# Nanobody mutations against a DUF4430 domain-containing protein

The target is a DUF4430 domain-containing protein from Entelegynae, possibly a single domain of it.

Target sequence: MRVQYSLNIGDEKDIVHTIFLRVPGNITVFEVMQLAQDADAKYKFQGKKMREQLLIYDIAGITNDFEDGKFWLLYVGKDAESMRYTNESPDKIALQDGTHIVMWYKKAHI

Starting nanobody, numbered sequentially: EVQLVESGGGVVQPGGSLRLSCVASRINYNPILVAWYRQTPGNQRDWLATIDFFGTTKYADSVKGRFTVSRDNAKNTVYLQMNSLRPEDTALYYCRDGVIDYWGQGTLVTVSS

Computed backbone of the complex, before any changes:
């Protein structure tokens, strides 16, 4: 199964990193993130699970910032035109062949 | 699609208390960032309080010490506890998902003797 995983940093995508992975079937977004960080330290992440829901709050030393309203936001889609934000837990999101995963560090609406 | 539904509004005397609820429509949906606002006729919506996924909060000076925002992630619910209510707290109260910029329909709070 082929997946693409990108990190977008900044509202204007000031920094973009992309990794392409061949992964086993029946794996989740969270498992892809684990494989990516094992392959390349740029994808090292921290998450916290609270009552069945996992939130990723740090990637590559860039941490969610409540005061500035900046957060790592998860997008999933089949291609760039179909990307959709989700707040579903990454360990519960099953993948299809050719899935694109984006973690985007940007300002929320507050 | 995600919908936010406010409830718990009503009529209360000055000095009274109400607890508002904001429920997300999807099972396992817990908004990362939720804010409470209120609106009186002819005015913009005023920000009151914000809470993140981990329970970190901040408040507008006008309600600090009287209002408390909290959340129960098991119930996909964010609460606004309003104490020591005043007639000027009479408004339509909204919750907002700060990430996708979604607003609920609002719940009316009336504070009058």
């Amino acid at each position: 199964m082929r997946v693409q995983y990108s990190l977008n940093i900044g509202d204007e995508k000031d920094i973009v990193h992309t990794i392409f992975l061949r992964v086993p079937g029946n794996i989740t977004v969270f498992e892809v993130m684990q494989l990516a960080q094992d392959a390349d330290a740029k994808y090292k992440f921290q998450g916290k699970k609270m009552r069945e829901q996992l939130l990723i709050y740090d990637i590559a030393g860039i941490t969610n910032d409540f005061e500035d309203g900046k957060f790592w936001l998860l997008y999933v889609g089949k291609d760039a035109e179909s990307m959709r934000y989700t707040n579903e837990s990454p360990d519960k999101i099953a993948l299809q062949d050719g899935t694109h995963i984006v973690m985007w560090y940007k300002k929320a609406h507050i | 699609e995600v919908q936010l539904v406010e409830s718990g509004g009503g009529v209360v005397q000055p000095g009274g208390s109400l607890r508002l609820s904001c429920v997300a429509s999807r099972i396992n949906y817990n908004p990362i960032l939720v804010a409470w606002y209120r609106q009186t006729p002819g005015n913009q919506r005023d920000w009151l309080a914000t809470i993140d996924f981990f329970g970190t909060t901040k408040y507008a000076d006008s309600v600090k010490g009287r209002f408390t925002v909290s959340r129960d992630n098991a119930k996909n619910t964010v609460y606004l506890q309003m104490n020591s209510l005043r007639p000027e707290d009479t408004a339509l109260y909204y919750c907002r998902d700060g990430v996708i910029d979604y607003w609920g329909q609002g719940t009316l709070v009336t504070v009058s003797s």

All structures and outcomes here are computed predictions, not experimental measurements.

## N28F/L33M

The CDR1 pair N28F/L33M was predicted to weaken binding severely relative to the starting baseline. Binder N28 had only grazed target Q53 and K92, while L33 had packed against target F66, F71 and I110. The variant could not be placed reliably, so neither mutation could be singled out.

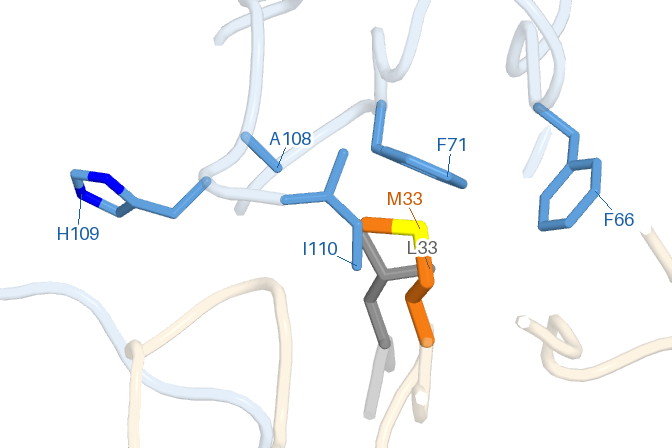
L33M near target F66, F71 and I110, with the old side chain gray, the new one orange and target residues blue. Dashes in these pictures mark polar contacts in a single prediction; the text follows the consensus of the predictions, so the two can differ.

## P31N/I32M

P31N/I32M, also in CDR1, came out about level in the prediction and was not kept. Binder I32 had rested on target L55 and F71, whereas methionine found no stable partner. N31 reached target L55, and binder D52 and F53 picked up target F71, which may have compensated.

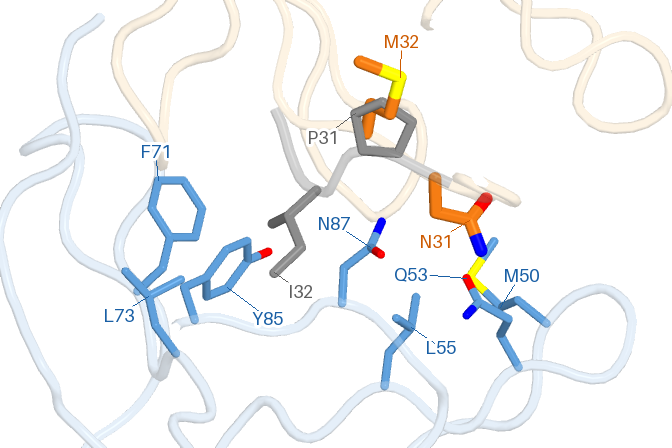
P31N/I32M near target L55, F71 and N87.

## L33S/F53W

With L33S/F53W, the modelled interface deteriorated sharply. Serine hardly reached the target, giving up leucine's hydrophobic packing. In CDR2, tryptophan kept target M50 and L55 but traded Q53 for K48, and its neighbor F54 lost target M50. Either lost packing or added bulk could have been responsible.

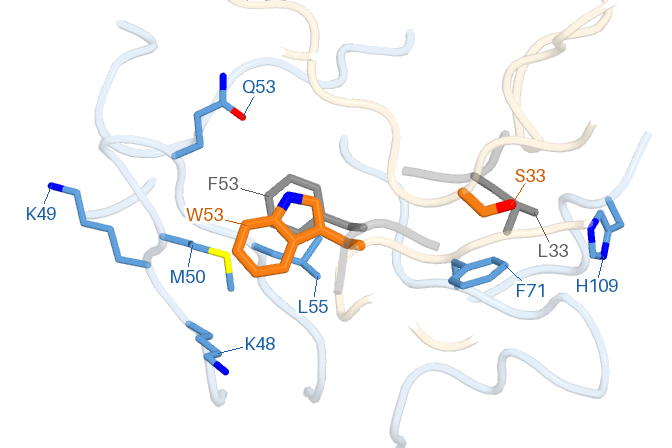
L33S/F53W near target K48, M50, L55 and F71.

## N30K/R96K

N30K/R96K was predicted to bind worse. In CDR1, lysine kept the backbone hydrogen bond to target N87 but only packed against target Q53, to which asparagine had hydrogen-bonded. In CDR3, K96 replaced arginine's packing on target H109 with a bond to its backbone, perhaps a poor exchange.

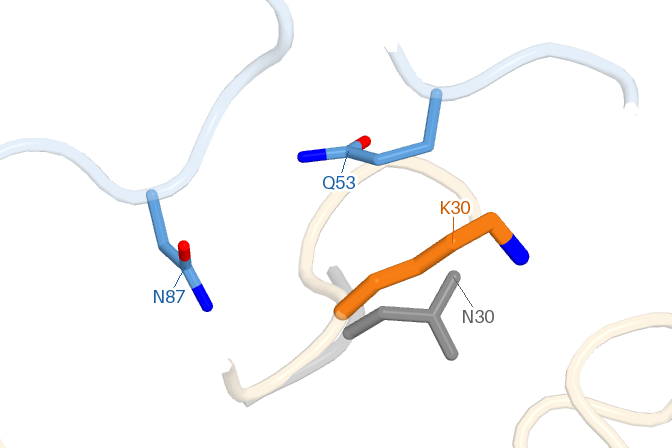
N30K beside target Q53 and N87.

## Y29S/V99I

Y29S/V99I was predicted to strengthen binding greatly and became the baseline. In CDR1, tyrosine had simply leaned on target N87, while serine kept that contact and added hydrogen bonds involving the backbone. In CDR3, isoleucine met the same target residues as valine, L73 and Y85, possibly filling the space better. Their separate contributions remained unknown.

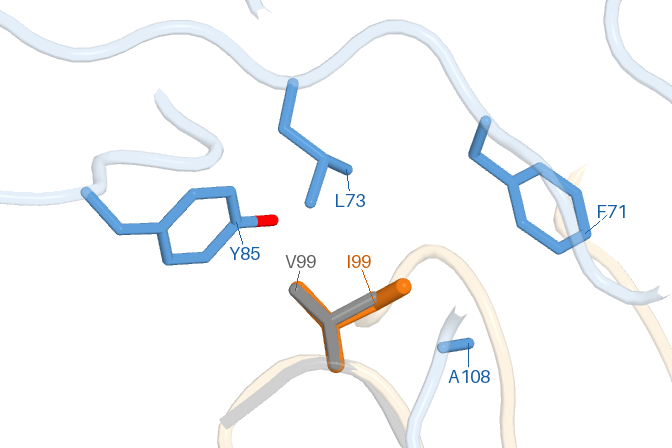
V99I near target F71, L73, Y85 and A108.

## T50S/F53Y

The CDR2 pair T50S/F53Y came out behind the new baseline in the prediction. Binder S50 still touched target F66, and Y53 still covered target M50, Q53 and L55. However, binder N30 lost its hydrogen bonds to target Q53, suggesting that the added hydroxyl may have disturbed the neighboring loop.

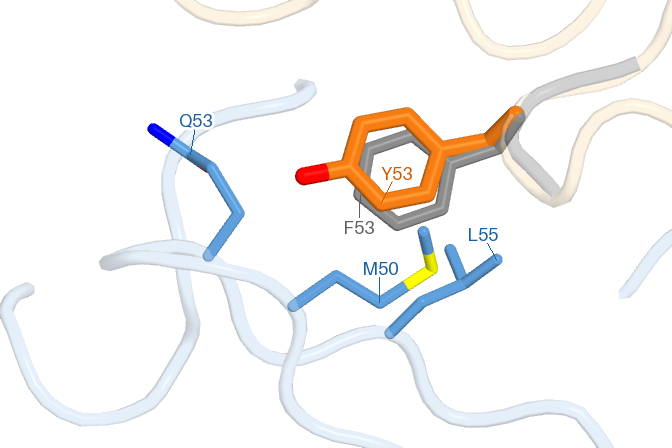
F53Y against target M50, Q53 and L55.

## I32E/F53V

I32E/F53V was predicted to be highly damaging. Glutamate left target L55 and F71, hydrogen-bonding to target Y85 and touching N87 instead. Valine retained only L55 of phenylalanine's target partners, and binder N30 again let go of target Q53. The polar gain apparently could not offset these losses.

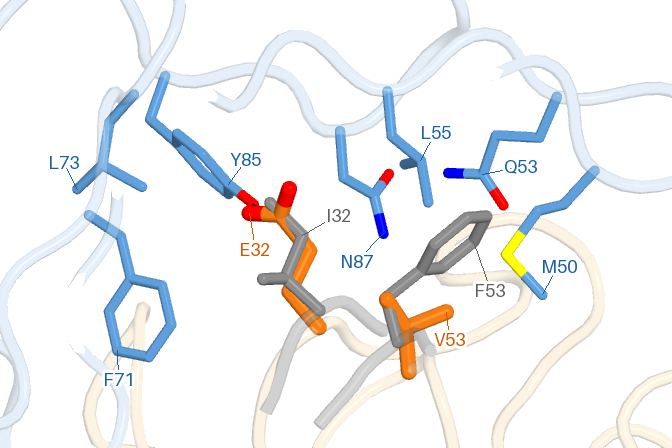
I32E/F53V near target M50, L55, F71 and Y85.

## N30G/F53H

Predicted binding was much weaker with N30G/F53H. Glycine lost asparagine's hydrogen bonds to target Q53 and N87, and the smaller, more polar histidine ring reached only target L55. Both mutations thus withdrew from target Q53, plausibly loosening this side of the interface.

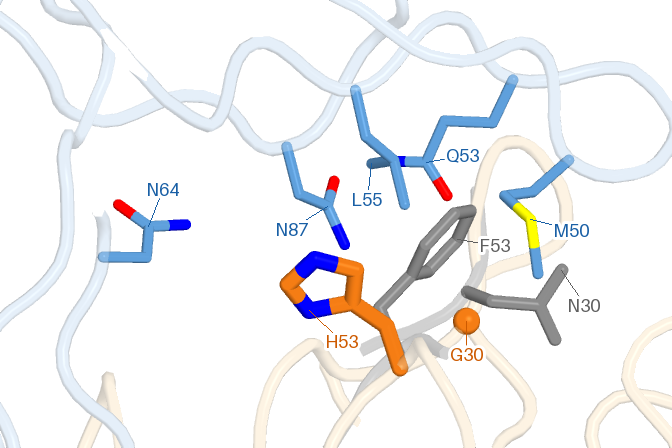
N30G/F53H near target M50, Q53, L55 and N87.

## F53Y/D101G

F53Y/D101G fell far behind in the prediction. This time tyrosine hydrogen-bonded to the backbone of target M50 instead of packing on it, and binder N30 once more lost target Q53. In CDR3, glycine all but gave up aspartate's contact with target H109, which may have added to the cost.

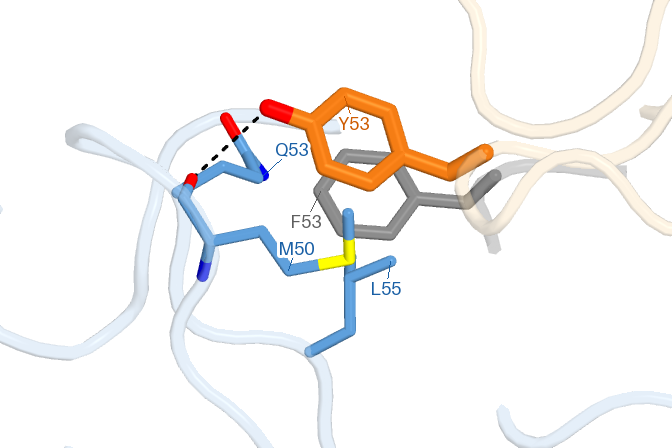
F53Y beside target M50, Q53 and L55.

## R96Y/D101G

The modelled interface deteriorated badly with R96Y/D101G. Binder R96 had lain against target H109 and I110, but tyrosine kept only I110, and G101 scarcely reached H109. Removing both charged CDR3 side chains probably left that histidine poorly supported.

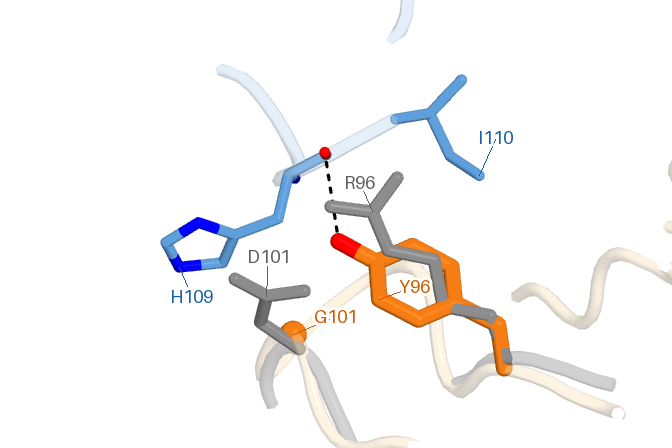
R96Y/D101G near target H109 and I110.

## T56V/T57R

T56V/T57R, in CDR2, was predicted to weaken binding. Valine packed on target F66 as threonine had, and binder position 57 stayed marginal. Binder R96 even gained a bond to the backbone of target H109, so the contacts did not explain the decline.

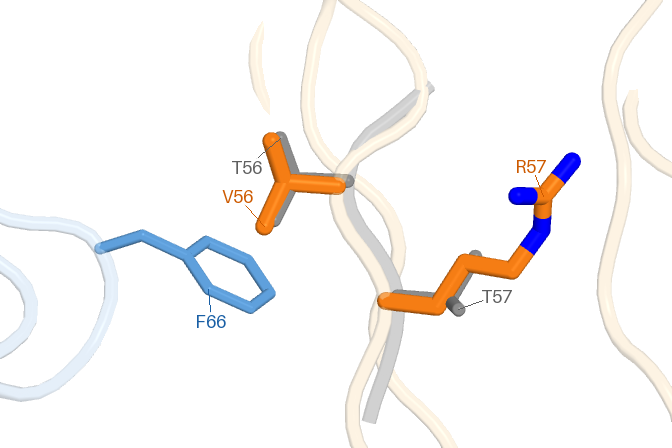
T56V/T57R beside target F66.

## I32V/D101S

I32V/D101S was predicted to bind far worse. The shorter valine held target F71 but lost L55, while serine barely reached target H109, which binder R96 also released. As with glycine, shortening residue 101 coincided with a large drop, although it was never tested alone.

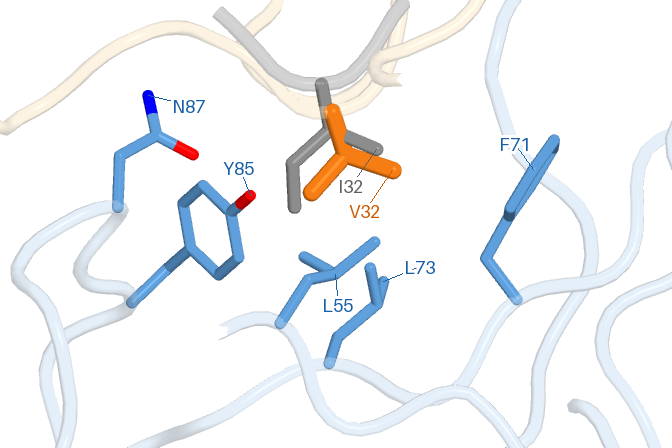
I32V near target L55 and F71.

## T56A/G98R

T56A/G98R came out ahead in the prediction and was carried forward as the baseline. Alanine still packed on target F66. In CDR3, arginine preserved glycine's backbone-to-backbone bond with target H109 and added a side-chain bond to that backbone. Binder R96 shifted to bond with the backbone of target I110. These bonds may have outweighed packing lost around target H109 and I110.

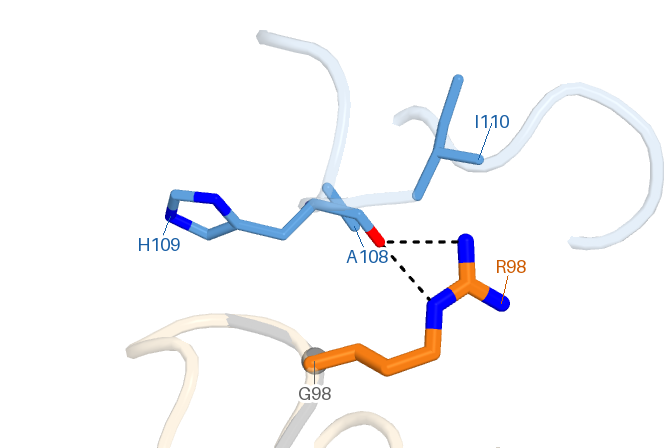
G98R near target A108, H109 and I110.

## R96V/I99M

Against this baseline, R96V/I99M was predicted to be very damaging. Valine cannot donate a side-chain hydrogen bond, and arginine's link to target I110 vanished. Methionine added target F71 and A108 to isoleucine's partners, L73 and Y85, but wider contact did not rescue the pair.

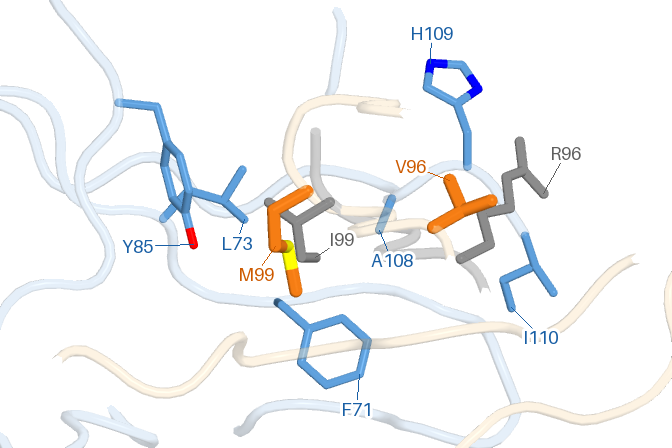
R96V/I99M near target F71, L73, Y85 and I110.

## R98P/I100L

Modelled binding weakened greatly with R98P/I100L. Proline kept the backbone pairing with target H109 but lost arginine's extra bond, while leucine packed on target Y85 as isoleucine had. Binder R96 lost its bond to target I110, and K58 its salt bridge to target E67. Proline's rigidity may have strained CDR3.

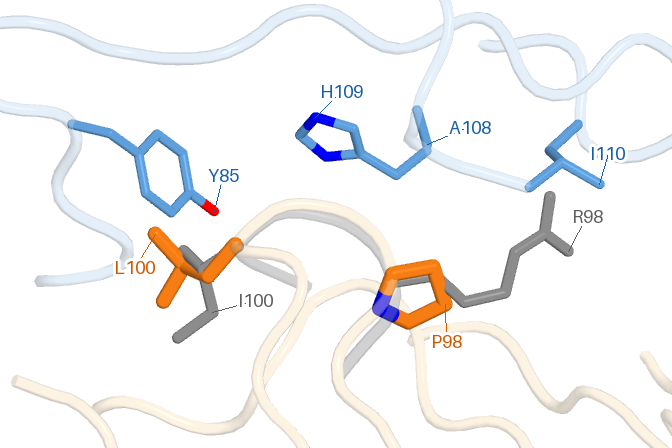
R98P/I100L near target Y85, H109 and I110.

## N30G/R96K

N30G/R96K came out far behind in the prediction. Neither new residue held a lasting contact, removing bonds to target Q53, N87 and I110. The nanobody shifted, and binder I32, F53 and F54 lost packing, suggesting that those polar links had helped position the hydrophobic ones.

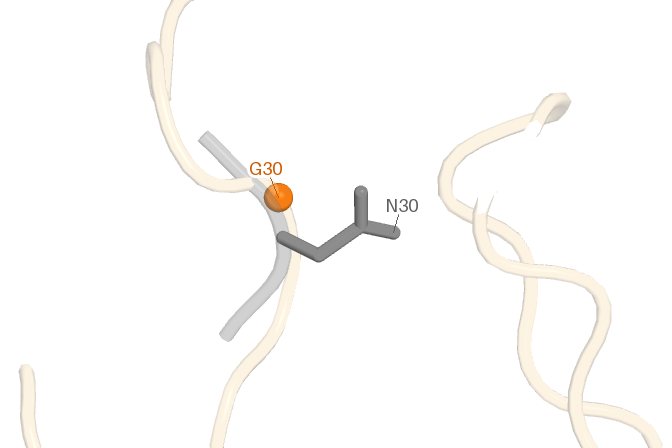
N30G, with the old binder laid onto the new pose and no target residue close enough to draw.

## The final design

The best design carried Y29S/T56A/G98R/V99I. It was predicted to bind far better than the start, with a confidently modelled interface.

Final sequence: EVQLVESGGGVVQPGGSLRLSCVASRINSNPILVAWYRQTPGNQRDWLATIDFFGATKYADSVKGRFTVSRDNAKNTVYLQMNSLRPEDTALYYCRDRIIDYWGQGTLVTVSS

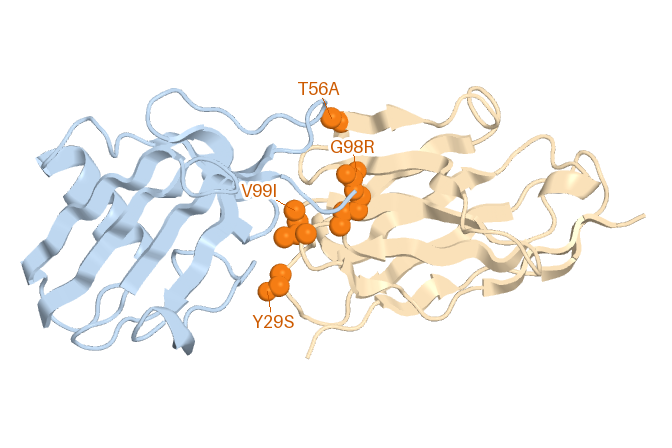
The final complex, with the target pale blue, the binder pale orange and side chains that differ from the start as orange spheres.

## What this target wants

The predictions favor a hydrophobic center flanked by hydrogen bonds, although paired mutations make each preference an inference. Binder F53 and F54 covered the target strands around M50 and L55, with I32 and L33 on target F71. Binder I99 and I100 supplied branched hydrophobic side chains for target Y85, with I99 also meeting L73. CDR2 surrounded target F66, where alanine sufficed at binder position 56, and binder K58 paired with target E67.

On one flank, the predictions favor small polar residues, binder S29 and N30, for target N87 and Q53. On the other, they favor long hydrogen-bond donors, binder R96 and R98, for the target backbone at H109 and I110, with binder D101 alongside.

They argue against replacing binder N30, L33, F53, R96 or D101, since every variant that did so was predicted to bind worse, even with conservative mutations such as F53Y or R96K. Variants with glutamate or valine at binder position 32, or proline at 98, also fared poorly in the models.